The target is a phasin domain-containing protein from unclassified Candidatus Rokubacteria: MAEQEQGALWADANRRVLGDLAELSVAAVKETSELFADLQRSSVDAFRDQQDAVLRWHAMWPELVTDPLRWYQKVLLESVDTAQRTFRLIGSNARAVSQAVDRVHATAEQTGQRVQETLSTSASRTREAVRRAA

The starting design is an 84-residue minibinder: DDDDDDLDFVLDLQVGLALNVYNNVYGILKFIAEVFGDEKAKKAADEFDEFFEYIEENGEDMSDSELLELMRDEFLKIIKKFLE

Backbone model:
């Protein structure tokens, strides 16, 4: 009698724990997929920005002939501006990775707390069931 | 493991973007320094040269994330000095 009730309580706890772990797994896959798509789009946008800058430098070729120092100063200033945007975007990508990791970690902590509560509740109910049988 | 491989691929793309920026800025600074004798441009180009040598010697031991942070920090440091 008490042994059958204990088995049912542990089966219910296992089912709940497996459900919680499945939810964590789905959340992690979702976060990873969204992060990867965002990082790829960000990389393509940055590459296009760099290529647009090079095309603008090429279009200024008449100034290279007539005033080469001015051409190089303009291209340098644009290149520095492009570089700053690129590193700002790389930094934003690094923060996005950190935030995604933090969200998965927070979900894992909440899952662990629910699992601990489930096991603690099952242990308490099991102890009570044993006490009543006694 | 699969998630680590995908992230590494994306970080490799970021390293490529950072190297492209470095090469462009370095080339312009080097030209200004050598052709126009600009001392600030020469100092900046020399600092980029020193950093390239450091990366060649130590880059294989670094993760892409470590490399990107170092490249960002060094670029900003050099450019800040140049724009002063």
């Amino acid at each position: 009698m008490a042994e059958q009730e204990q088995g049912a309580l542990w089966a219910d706890a296992n089912r709940r724990v497996l459900g919680d772990l499945a939810e964590l797994s789905v959340a992690a896959v979702k976060e990873t997929s969204e992060l990867f798509a965002d990082l790829q789009r960000s990389s393509v946008d940055a590459f296009r920005d760099q290529q647009d800058a090079v095309l603008r430098w090429h279009a200024m070729w008449p100034e290279l002939v007539t005033d080469p120092l001015r051409w190089y100063q303009k291209v340098l200033l644009e290149s520095v501006d492009t570089a700053q945007r690129t590193f700002r975007l790389i930094g934003s990508n690094a923060r996005a990775v950190s935030q995604a990791v933090d969200r998965v970690h927070a979900t894992a902590e909440q899952t662990g707390q629910r699992v601990q509560e489930t096991l603690s509740t099952s242990a308490s109910r099991t102890r009570e069931a044993v006490r009543r049988a006694a | 493991d699969d998630d680590d491989d995908d992230l590494d691929f994306v970080l490799d793309l970021q390293v490529g973007l950072a190297l492209n920026v470095y090469n462009n800025v370095y080339g312009i600074l080097k030209f200004i320094a050598e052709v126009f004798g600009d001392e600030k441009a020469k100092k900046a180009a020399d600092e980029f040269d020193e950093f390239f040598e450091y990366i060649e010697e130590n880059g294989e031991d670094m993760s892409d994330s470590e490399l990107l942070e170092l490249m960002r920090d060094e670029f900003l440091k050099i450019i800040k000095k140049f724009l002063e």

The site is helical and largely hydrophobic, with aromatic target residues such as F47, W71, Y72 and F87 set among aliphatic and scattered polar ones. Structures and binding changes alike are computed for each variant, not measured. Every mutant is made from the baseline, the best binder so far. At first this is the starting design, which cannot be placed reliably on the target.

## Mutant 1: S65L

S65L, in binder helix 3, seemingly raises predicted affinity above that of the starting design, and becomes the baseline. The complex now has a credible pose, yet L65 makes no consistent contact with the target, so the benefit is presumably indirect.

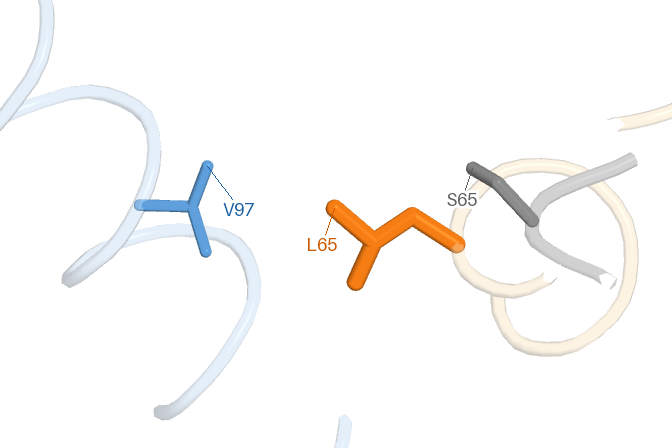
S65L is shown with target V97, the old side chain in gray, the new in orange and the target residue in blue. Dashes in these pictures mark polar contacts in a single prediction; the discussion ignores those that don't recur across predictions.

## Mutant 2: R72V

For R72V, the computed verdict is inconsequential, and the baseline stays. Arginine and valine both rest against target F87 from helix 3, suggesting that this contact needs no charge. Binder D38 gains a hydrogen bond to target Y72, without evident net benefit.

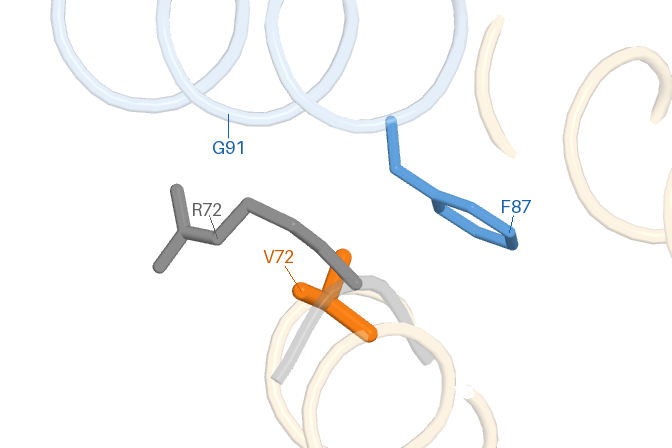
R72V is shown with target F87 and G91.

## Mutant 3: L17T and V25Y

The expected effect of L17T with V25Y on affinity is severely detrimental. In helix 1, L17 lies against target S43 and F47, while V25 grazes target S79; the mutant has no dependable pose. Lost hydrophobic reach at 17 or crowding at 25 could be responsible.

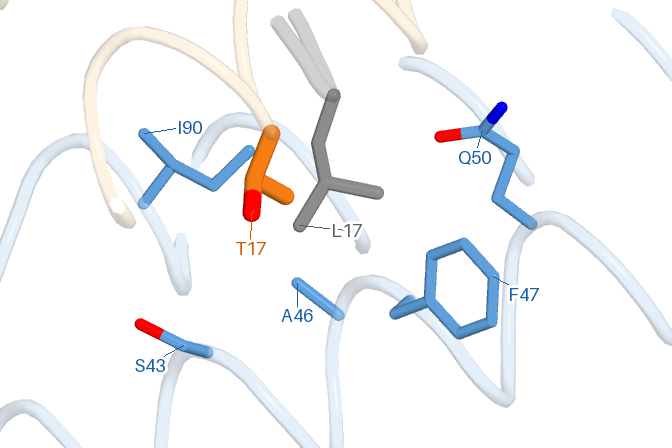
L17T is shown with target S43, A46, F47, Q50 and I90.

## Mutant 4: F75Y

Set against the baseline, F75Y is modelled to bind more weakly. F75, in helix 3, meets target A83 and F87, and with tyrosine the binder's placement becomes uncertain. The contacts do not explain why one added hydroxyl is costly in this sequence.

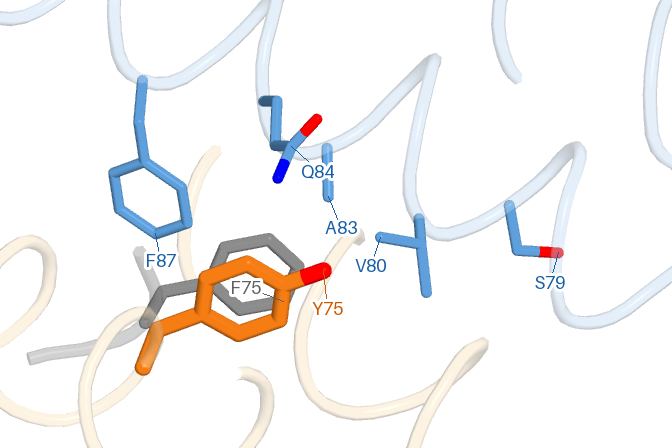
F75Y is shown with target S79, V80, A83, Q84 and F87.

## Mutant 5: R72M and I79R

R72M with I79R is predicted to enhance affinity, and both join the baseline. M72 keeps the contact with target F87 and extends to G91, where the absence of a side chain may leave room for flexible methionine. R79 settles against target V80, which isoleucine only brushed. Neither mutation can be credited alone. Elsewhere, binder D38 packs against and hydrogen-bonds to target Y72, while binder F82 leaves target L76.

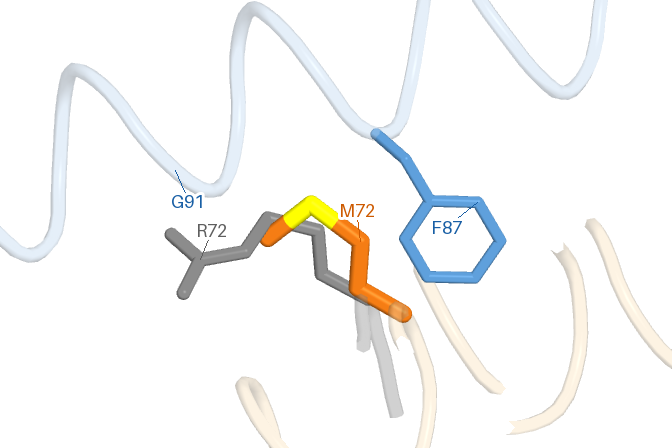
R72M is shown with target F87 and G91.

## Mutant 6: I32V and F75H

With I32V and F75H, predicted affinity appears far lower than the baseline's. I32 contacts target Y72 and L76, and F75 covers target V80, A83, Q84 and F87. No convincing complex remains. Both replacements are smaller and histidine is more polar, so either hydrophobic patch may suffer.

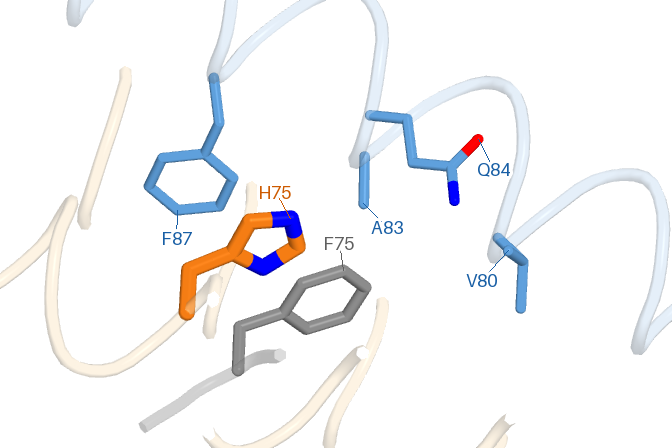
F75H is shown with target V80, A83, Q84 and F87.

## Mutant 7: L7D

The computed verdict on L7D is detrimental. Near the start of helix 1, leucine packs against target T32 and L35, whereas aspartate merely skims target V97 and V101. A short, charged side chain probably suits these mostly nonpolar surroundings poorly.

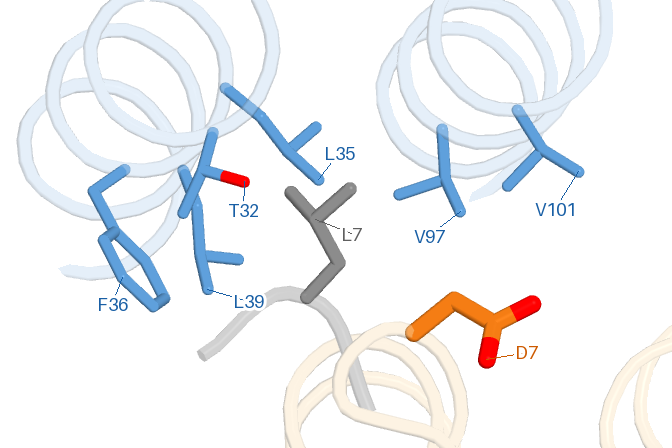
L7D is shown with target T32, L35, V97 and V101.

## Mutant 8: L68F and M71R

The expected effect of L68F with M71R is strongly detrimental. In helix 3, F68 keeps leucine's contact with target I90 and adds F87, while R71 touches target F87 as methionine did. But the pose shifts. Binder Q14 trades packing on target N93 for I90 and gains hydrogen bonds to target S42 and the L39 backbone. Binder L11 and V21 lose target V97 and T86, respectively. The new contacts apparently fail to repay the displacement.

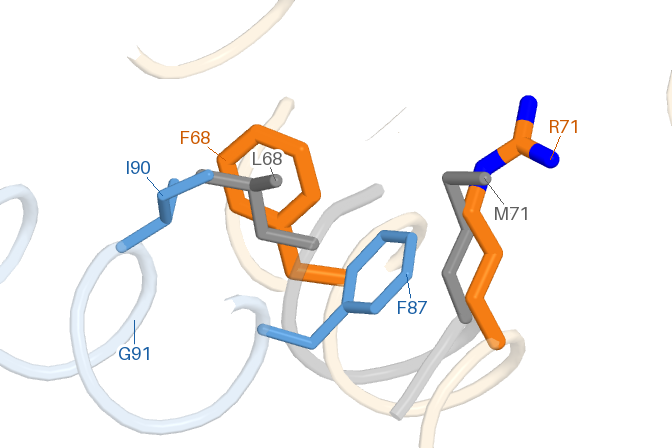
L68F and M71R are shown with target F87, I90 and G91, the old binder laid onto the new pose.

## Mutant 9: V25Q and L29I

Versus the baseline, V25Q with L29I is modelled to bind more tightly, and both are kept. Valine scarcely reaches target S79 and A83, whereas the longer glutamine packs against S79 and hydrogen-bonds to it. Position 29 only grazes target L76 with either side chain, and binder R79 gains contact with target Q84. The hydrogen bond is a plausible source of the gain, though Q25 is not tested alone.

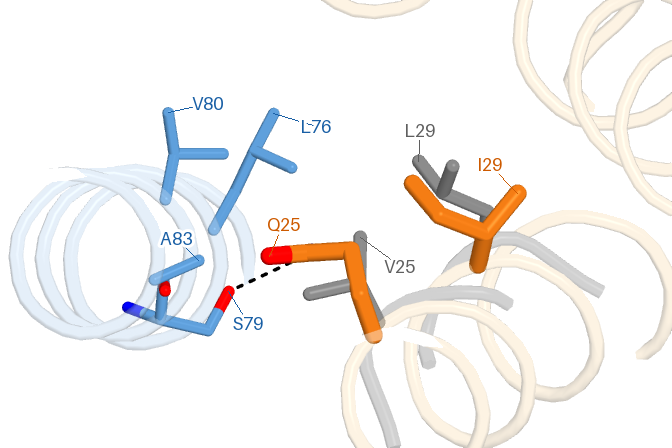
V25Q and L29I are shown with target L76, S79, V80 and A83.

## Mutant 10: D3E and F36W

D3E with F36W is predicted to reduce affinity sharply. At opposite ends of helix 1, D3 hydrogen-bonds to target T32, and binder F36 nestles among target L64, P68, W71 and Y72. The mutant cannot be placed with confidence; either enlarged side chain may fit badly.

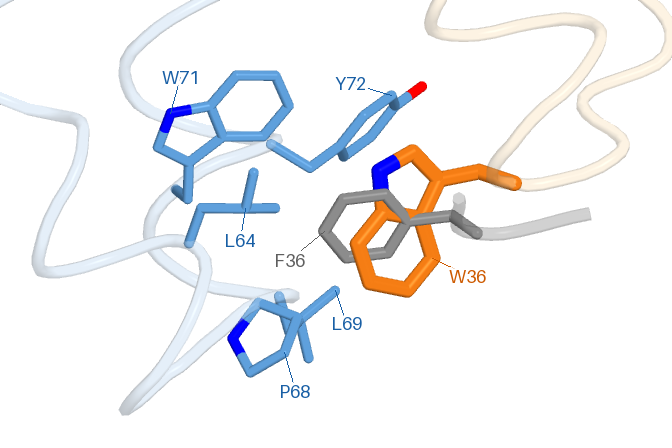
F36W is shown with target L64, P68, L69, W71 and Y72.

## Mutant 11: Q14L

The predicted affinity of Q14L seems far below the baseline's. Glutamine, in helix 1, hydrogen-bonds to target S43 and N93. Leucine packs against target I90 and N93 but can form neither bond, which likely explains the drop. Binder D3 also loses its hydrogen bond to target T32, while binder R79 gains one to target Q84.

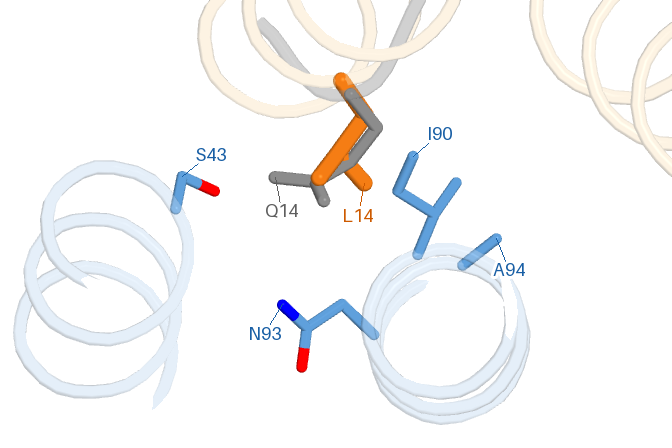
Q14L is shown with target S43, I90, N93 and A94.

## Mutant 12: F36Y

For F36Y, the computed verdict is highly detrimental. Phenylalanine's seat among target L64, P68, W71 and Y72 gives way to an uncertain pose. Together with the tryptophan-containing mutant, this suggests a niche with little tolerance for added bulk or polarity.

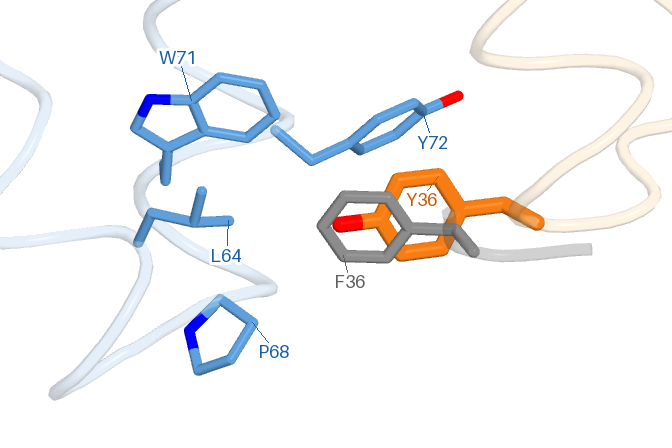
F36Y is shown with target L64, P68, W71 and Y72.

## Mutant 13: A18S

The expected effect of A18S on affinity is very unfavorable. Midway along helix 1, alanine's methyl sits against target F87; serine only brushes F87 and I90, and binder L7 loses target V97. A hydroxyl is probably expensive to bury against these hydrophobic residues.

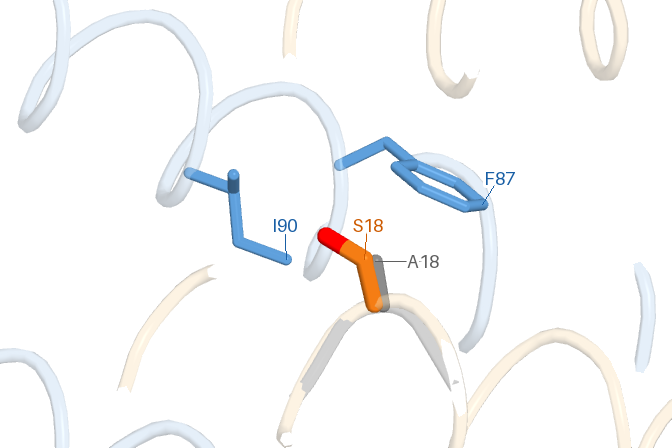
A18S is shown with target F87 and I90.

## Mutant 14: F31T

Compared with the baseline, F31T is modelled to bind much more weakly. The helix 1 phenylalanine rests on target L64 and W71, while threonine, presumably too short, holds no lasting contact. Binder F36 also loses target L64, and binder D38 its hydrogen bond to target Y72, suggesting that F31 supports its neighbors.

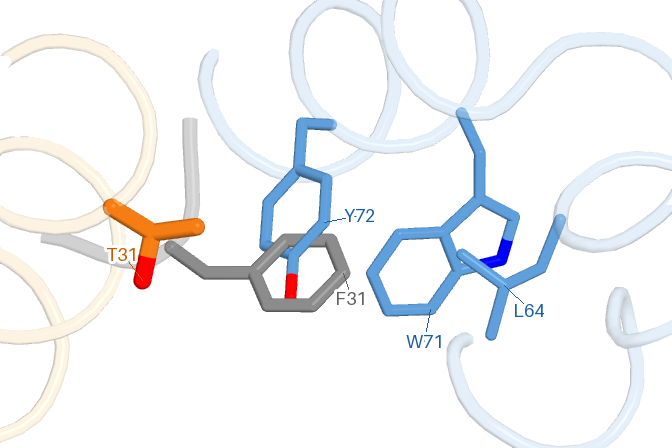
F31T is shown with target L64, W71 and Y72.

## Mutant 15: F75Y

F75Y, made on the present baseline, is predicted to enhance affinity and is carried forward. Tyrosine retains target A83 and F87 but not Q84, and binder A18 loosens from F87, so the contacts do not explain the gain. Since mutant 4, the binder has acquired M72, R79, Q25 and I29. The first two flank position 75 on helix 3 and may change how the hydroxyl is accommodated.

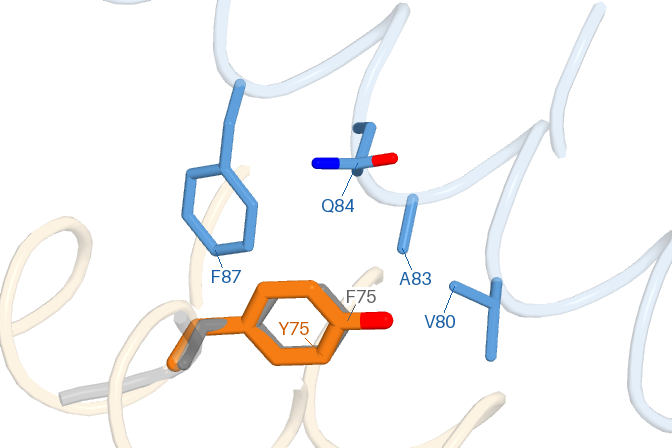
F75Y is shown with target V80, A83, Q84 and F87.

## Mutant 16: D38N

D38N seemingly lowers predicted affinity. The binder's loop aspartate hydrogen-bonds to target Y72, which asparagine hardly touches. The two are similar in size, so the likely difference is that a carboxylate accepts a hydrogen bond more strongly than a neutral amide.

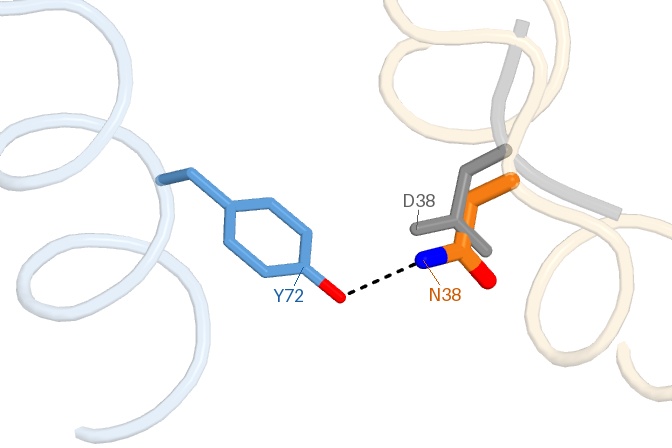
D38N is shown with target Y72.

## Mutant 17: V21N

The computed verdict on V21N is severely detrimental. Valine, in helix 1, fits against target A83, T86 and F87; with asparagine, no reliable pose emerges. The amide would probably shed water here without finding enough polar partners.

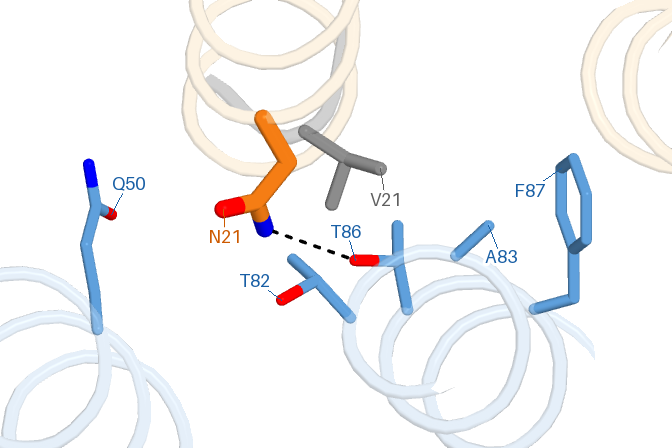
V21N is shown with target Q50, T82, A83, T86 and F87.

## Mutant 18: A18G and D38N

The expected effect of A18G with D38N is a large loss of affinity. Glycine, like alanine in this baseline, only skims target F87 and I90, and N38 again forfeits the hydrogen bond to target Y72. Binder Q25 and I32 lose packing against target S79 and L76, respectively. Since D38N alone costs less, glycine probably adds harm, perhaps by loosening helix 1.

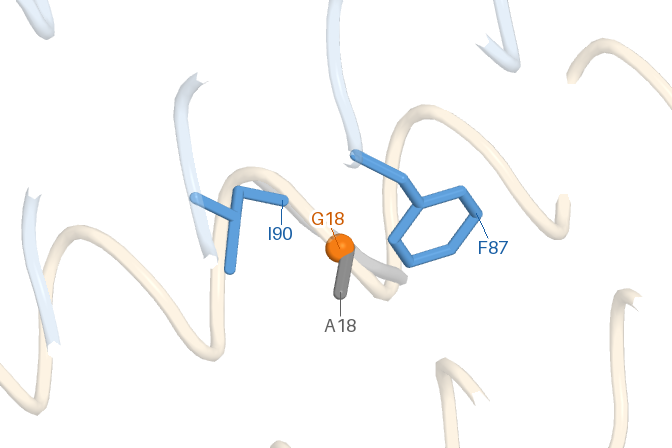
A18G is shown with target F87 and I90.

## What the target wants

The best design is mutant 15, which carries V25Q, L29I, S65L, R72M, F75Y and I79R. Its interface is confidently modelled, and it is predicted to bind far better than the start.

Its sequence is: DDDDDDLDFVLDLQVGLALNVYNNQYGIIKFIAEVFGDEKAKKAADEFDEFFEYIEENGEDMSDLELLELMMDEYLKIRKKFLE

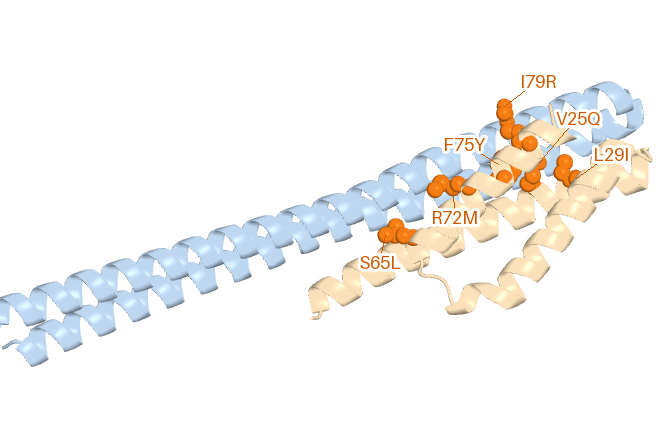
The final complex is shown with the target in pale blue, the binder in pale orange and side chains changed from the start as orange spheres.

The predictions favor a long hydrophobic face on binder helix 1. L7 meets target T32, L35 and V97; L17 meets target F47 and I90; and small, nonpolar A18 and V21 face target F87. At the far end, binder F31, I32 and F36 cover the patch around target L64, W71 and Y72, with phenylalanine preferred at 31 and 36.

Polar side chains are favored where they have partners: binder Q14 with target S43 and N93, D38 with target Y72, and probably Q25 with target S79. On helix 3, the favored combination sets M72 and Y75 against target F87 and R79 against target V80 and Q84, with L65 apparently helping indirectly. Tyrosine at 75 helps only in the later sequence, so that preference depends on context.

The predictions argue against polar replacements at binder positions 7, 18, 21 and 31, larger rings at 36, and removal of the hydrogen bonds at 14 and 38. Glycine at 18 and the pairing of F68 with R71 also look best avoided.